Client: Which surface of the target, Testis expressed 30, does this minibinder cover?

Target: MSHTEVKLKIPFGNKLLDAVCLVPNKSLTYGVILTHGASGDMNLPHLTSLASHLASHGFFCLRFTCKGLNIVHRIKAYKSVLNYLKTSGEYKLAGVFLGELVGESGTENASSS

Starting binder: MELKEALEEFKKLALEFFKEKGAKYIRNLFFMDDGEIEGVYLEPPKPEEIEEAKKILRALKEEVKDEENVIPFVIRVG

Folding the sequences together gives this model.
Amino acid sequence: MSHTEVKLKIPFGNKLLDAVCLVPNKSLTYGVILTHGASGDMNLPHLTSLASHLASHGFFCLRFTCKGLNIVHRIKAYKSVLNYLKTSGEYKLAGVFLGELVGESGTENASSS
Amino acid sequence: MELKEALEEFKKLALEFFKEKGAKYIRNLFFMDDGEIEGVYLEPPKPEEIEEAKKILRALKEEVKDEENVIPFVIRVG
């Protein structure tokens, strides 16, 4: 694999988002920002495997954890992560794909009984 | 590489991942283009899966509407 793993803490309001970047060995690339759905965290096997696959093909990949069921809250977290990357000056990204992984393993029907 | 070419590469790599290594059951990748949902998938999504993706994509698109070269997506598993 031709990439470096970097752990980050990204400001979001009065909180810090845990994040992991896979930084490709390229000076200019496209980025992919990923998070989990309603449950789980950035270390879900689906997220880690997908991020690794993309990074091995030259994409910058950032995974982050944002615990919260509120879609508005999570959407704002994406904006904060995007702004962090843009203002840091360390990563030269020509563009970004950002989104989340959703599904039954992280669905709204979590058993509370 | 231009954004459109990078998007096609992203779609290709995601689809390969679905087929080969799949974080088990990754079935759909959704994007929004000109207010319409587009999908790359191995199996047709259910109507409720499409509606969930639309909701997320619209919210993401609105939040980043002033950003250049930013494309929202949703990956569906299960």
């Amino acid at each position: 694999m031709s990439h470096t793993e970097v752990k980050l803490k990204i400001p979001f309001g009065n909180k810090l988002l845990d994040a992991v970047c896979l930084v490709p060995n390229k000076s200019l690339t496209y980025g992919v920002i990923l998070t989990h759905g309603a449950s789980g965290d950035m270390n879900l096997p689906h997220l880690t495997s997908l991020a690794s696959h993309l990074a091995s093909h030259g994409f910058f990949c950032l995974r982050f954890t944002c615990k919260g069921l509120n879609i508005v809250h999570r959407i704002k977290a994406y904006k904060s992560v995007l702004n962090y990357l843009k203002t840091s000056g360390e990563y030269k990204l020509a563009g970004v794909f950002l989104g989340e992984l959703v599904g039954e393993s992280g669905t709204e029907n979590a058993s509370s009984s | 590489m231009e954004l459109k070419e990078a998007l096609e590469e992203f779609k290709k790599l995601a689809l390969e991942f679905f087929k080969e290594k799949g974080a088990k059951y990754i079935r759909n990748l959704f994007f929004m283009d000109d207010g319409e949902i587009e999908g790359v998938y191995l199996e047709p999504p259910k109507p409720e899966e499409i509606e969930e993706a639309k909701k997320i994509l619209r919210a993401l698109k609105e939040e980043v509407k002033d950003e250049e070269n930013v494309i929202p997506f949703v990956i569906r598993v299960g």

Consultant: A largely hydrophobic sheet and its flanking helices. A binder strand pairs with target Val96 to Val102, the binder's first helix covers target Phe97 and Leu54, and its second meets target Ile75 and Lys79. All structures and outcomes here are computed, not measured.

Client: Does the A23G variant bind less well than the start, our reference?

Consultant: No, it is predicted to bind just as well. Neither alanine nor glycine in this binder loop keeps contact with the target. Only improvements are carried forward, so the reference stays.

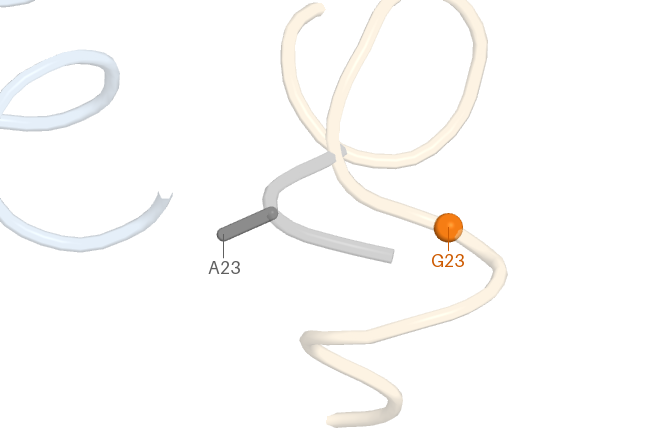
A23G, with the old binder overlaid and no target residue near enough to draw; close-ups show old side chains gray, new ones orange and target residues blue. In every panel, a dashed line is a polar contact in that particular model; the text goes by what most predictions agree on, which may be fewer bonds.

Client: Does E52L+E63Y favour binding or disfavour it?

Consultant: Neither, the predictions suggest. Leucine rests on target Val102, which glutamate only grazed, and tyrosine keeps the contacts with target Ile75 and Lys79. Elsewhere, some packing on target Leu82 and His46 is lost.

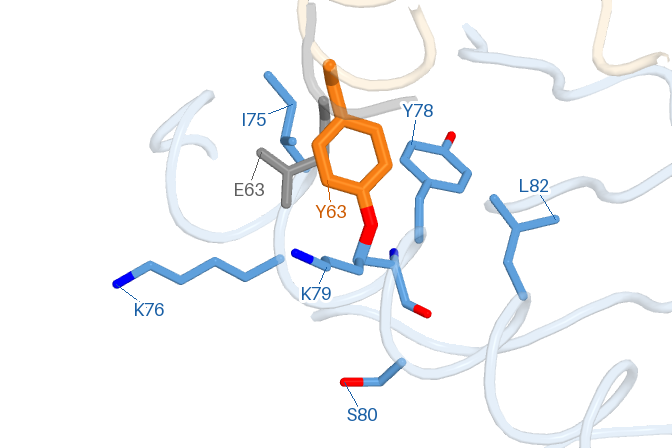
E63Y beside target Ile75 and Lys79.

Client: Does N69V+F73M improve on the reference?

Consultant: No, predicted binding is on a par. Valine trades a hydrogen bond to target Ala94 for packing. Methionine loses the ring's contacts with target Val32 and Leu34, while its backbone gains a bond to target Glu100.

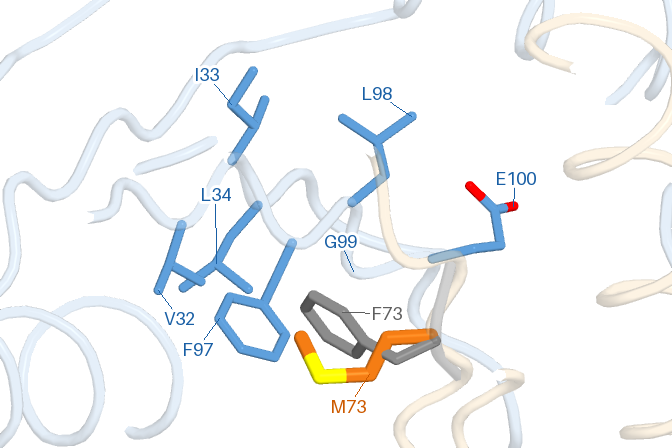
F73M among target Val32, Leu34 and Phe97.

Client: Does E9D+E52D bind less well?

Consultant: No, just as well in the model. Binder Asp9, though shorter, still reaches target Phe59, and Asp52 gives up only a glancing touch on target Val102.

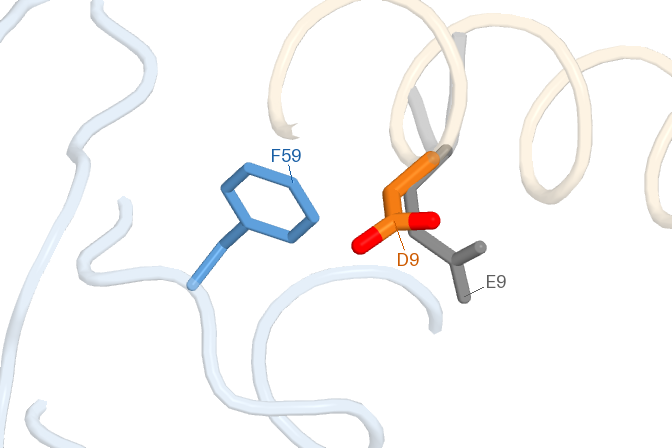
E9D beside target Phe59.

Client: Does E2T+A14T favour binding or disfavour it?

Consultant: It favours predicted binding and becomes the reference. Binder Thr2 keeps the backbone hydrogen bond to target Tyr30, and Thr14 brushes target Leu50 and Leu54, where alanine made no lasting contact. It may fill a little space, but these small differences hardly explain the gain, and neither change can be credited alone.

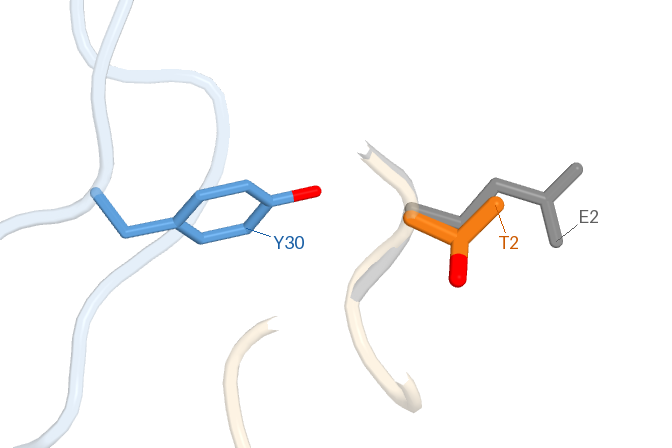
E2T beside target Tyr30.

Client: Does Y25T+F73T improve on that reference?

Consultant: No, computed binding is level. Binder position 25 lets go of target His46, and position 73 loses its hydrophobic packing but hydrogen-bonds to the backbone of target Leu98 and Glu100. Strand pairing may compensate for the missing ring.

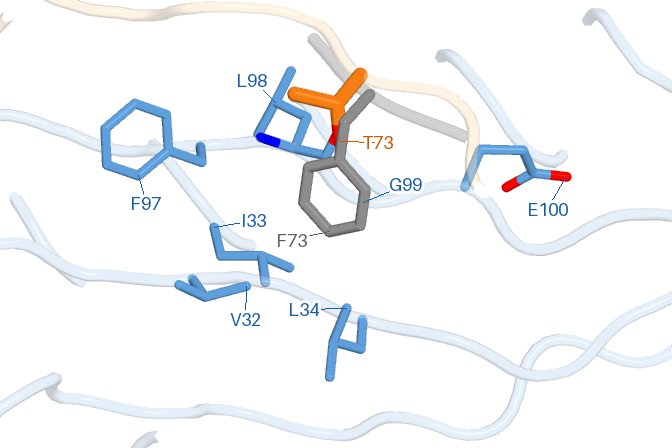
F73T near target Phe97, Leu98 and Glu100.

Client: Is binding weaker with E20N+A59T?

Consultant: No, it is expected to hold. Asparagine drops a faint contact with target His53, and threonine sits against target Ile75 as alanine did.

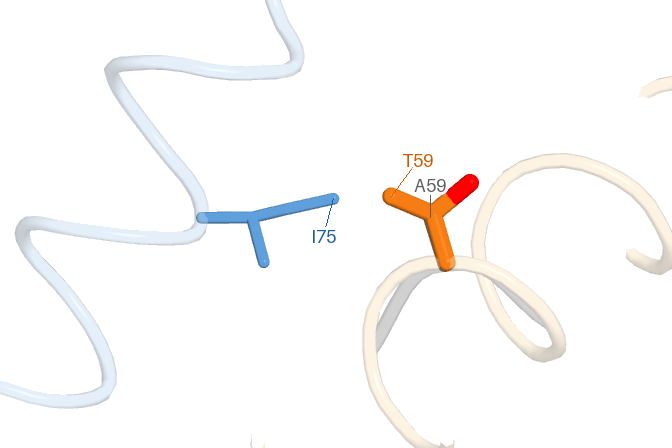
A59T beside target Ile75.

Client: Does E9S+F10E favour binding or disfavour it?

Consultant: It strongly disfavours predicted binding. Serine leaves target Phe59. Binder Phe10 lay against target Val32, Leu54 and Phe97; glutamate meets target Tyr30 and Phe97 instead, and binder Thr2 and Leu3 lose their hold on that tyrosine. Burying a charge in a hydrophobic patch is probably costly, though this step does not separate the changes.

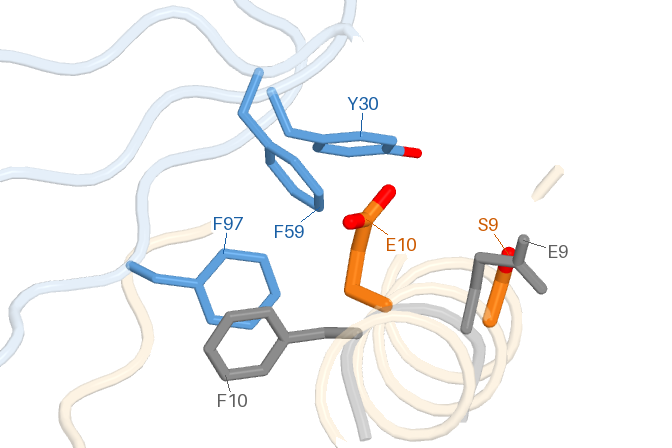
E9S+F10E near target Tyr30, Phe59 and Phe97, with the old binder overlaid.

Client: Does F17L improve binding over the reference?

Consultant: No, the prediction is about equal. Leucine keeps target Ser49 and Leu50 but loses His53. Binder Leu13 and Glu16 gain contacts with that histidine, perhaps making up the difference.

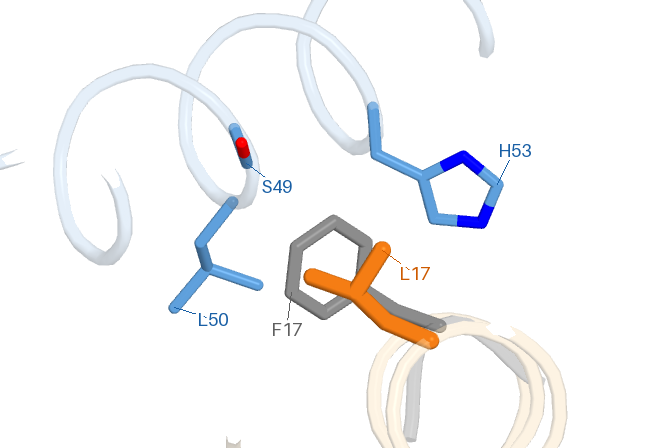
F17L beside target Ser49, Leu50 and His53.

Client: Does the T14Y variant bind less well?

Consultant: No, just as well as modelled. Tyrosine only skims target Leu50, where threonine skimmed Leu54 too, so the bulkier ring finds no extra packing of its own.

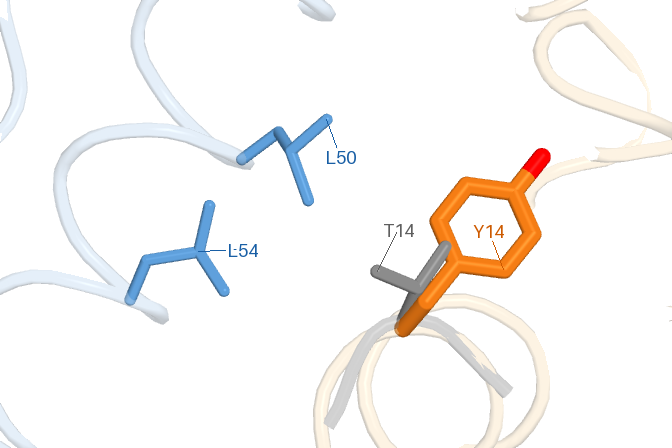
T14Y near target Leu50 and Leu54.

Client: Does I56F+V74R help binding or hinder it?

Consultant: It helps, by prediction, and becomes the reference. Binder Ile56 touched only target Glu100; phenylalanine also reaches target Ile75, Tyr78 and Gly99. Arginine keeps valine's contact with target Val102 and adds a salt bridge to target Glu100. Fuller packing and charge pairing could both contribute.

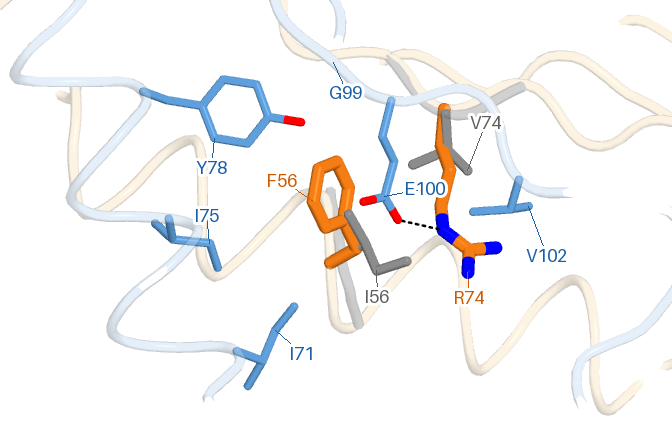
I56F+V74R among target Ile75, Tyr78, Glu100 and Val102.

Client: Does R76S improve on this reference?

Consultant: No, predicted binding is comparable. Arginine lay along target Val102 and hydrogen-bonded to the backbone of target Gly103. Serine scarcely reaches the valine, so those contacts appear dispensable.

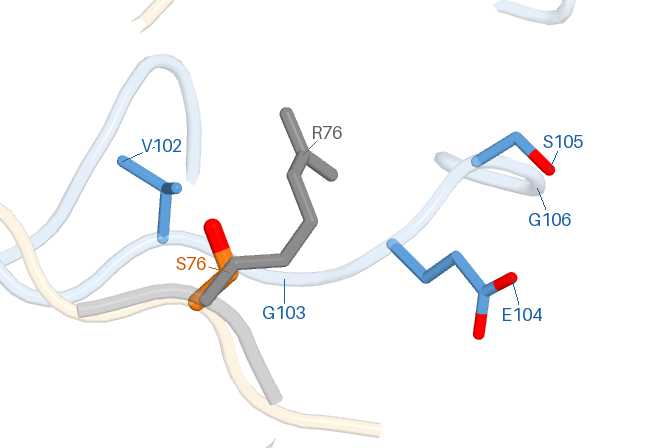
R76S near target Val102 and Gly103.

Client: Does F17N weaken binding?

Consultant: No, it holds in the model. Asparagine keeps the ring's contacts with target Ser49, Leu50 and His53 and hydrogen-bonds to the serine. This partly polar patch seems to accept an amide.

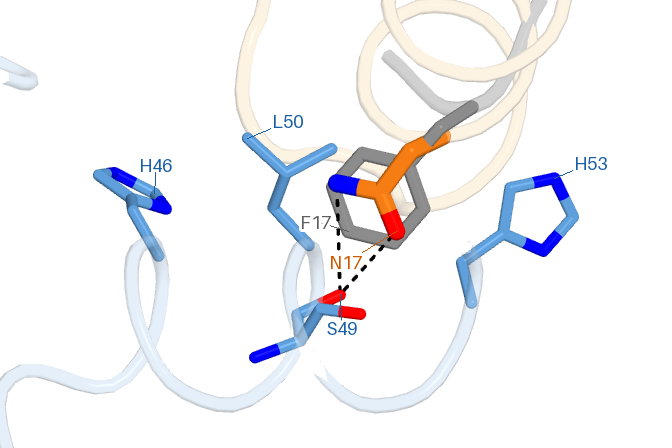
F17N beside target Ser49, Leu50 and His53.

Client: Does N69G favour binding or disfavour it?

Consultant: Neither, as computed. The side-chain hydrogen bond to target Ala94 goes, but backbone pairing with target Val96 survives, as it does with valine here.

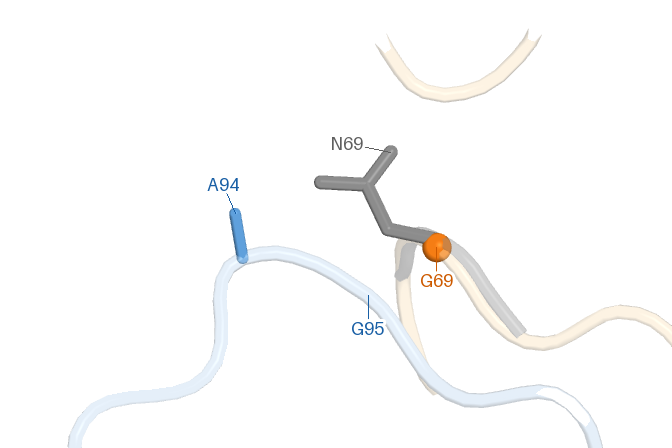
N69G beside target Ala94 and Gly95.

Client: Is binding improved with F17L+V64F?

Consultant: No, it is predicted to match the reference. Binder Val64 met only target Lys79, and phenylalanine adds target Tyr78, Leu82 and Leu98. However, binder Glu67 loses its salt bridge to that lysine and Leu17 misses target His53, possibly offsetting the added packing.

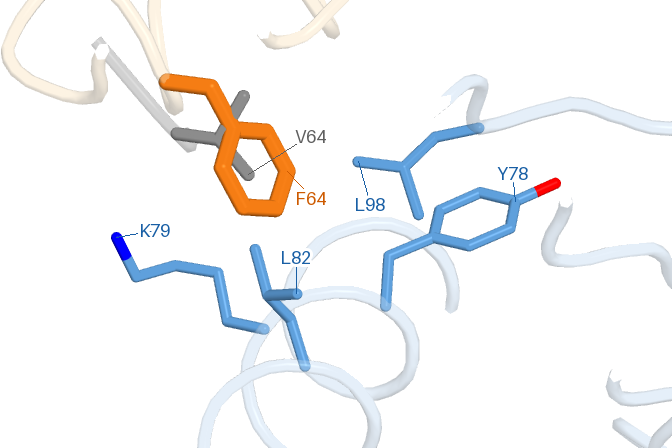
V64F among target Tyr78, Lys79, Leu82 and Leu98.

Client: Does F17L alone bind less well than the present reference?

Consultant: No, it is predicted to bind better, and is kept. Here leucine retains phenylalanine's contacts with target Ser49, Leu50 and His53, while binder Leu13 also settles against the histidine. The same change was neutral before I56F+V74R, so context may matter. Asparagine made similar contacts without a gain, so contacts alone do not explain it.

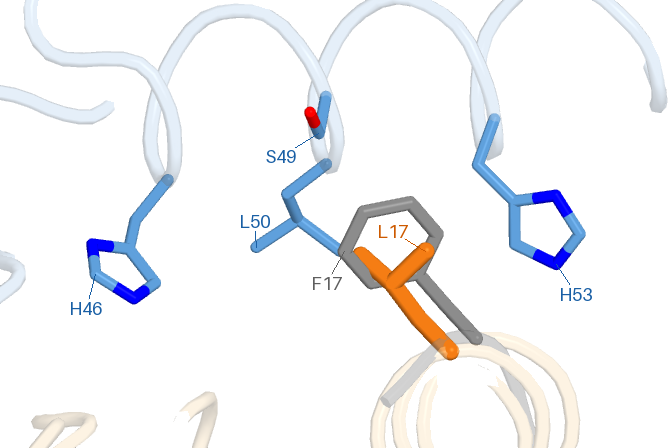
F17L near target His46, Ser49, Leu50 and His53.

Client: Which design is best overall?

Consultant: The one carrying E2T+A14T+F17L+I56F+V74R. Its predicted binding is far better than the start's, and its interface is modelled with confidence.

Final binder: MTLKEALEEFKKLTLELFKEKGAKYIRNLFFMDDGEIEGVYLEPPKPEEIEEAKKFLRALKEEVKDEENVIPFRIRVG

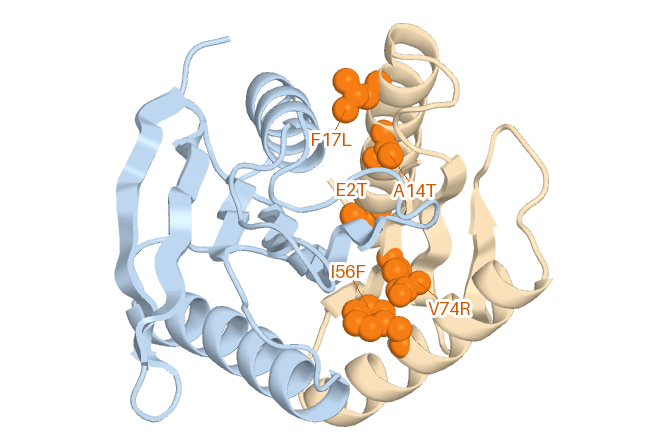
The final complex, with the target pale blue, the binder pale orange and side chains differing from the start as orange spheres.

Client: What does this target want from a binder?

Consultant: The predictions favour backbone pairing between binder positions 69 to 77 and target Val96 to Val102, with hydrophobic packing on both sides. Side chains at binder positions 69, 73 and 76 can vary considerably.

On the binder's first helix, they favour Phe10 in the patch formed by target Val32, Leu54 and Phe97, and leucines at 13 and 17 around target His53. Binder Thr2 and Thr14 help as a pair. So do an aromatic ring at binder position 56, against target Ile75 and Tyr78, and arginine at 74, facing target Glu100. Binder Glu67 supplies a negative charge for target Lys79 and Lys86.

Avoid combining an acid at binder position 10 with serine at 9, the acid being the likelier problem. Nor is bulk enough: the variants with larger rings at binder positions 14, 63 and 64 bring no predicted gain.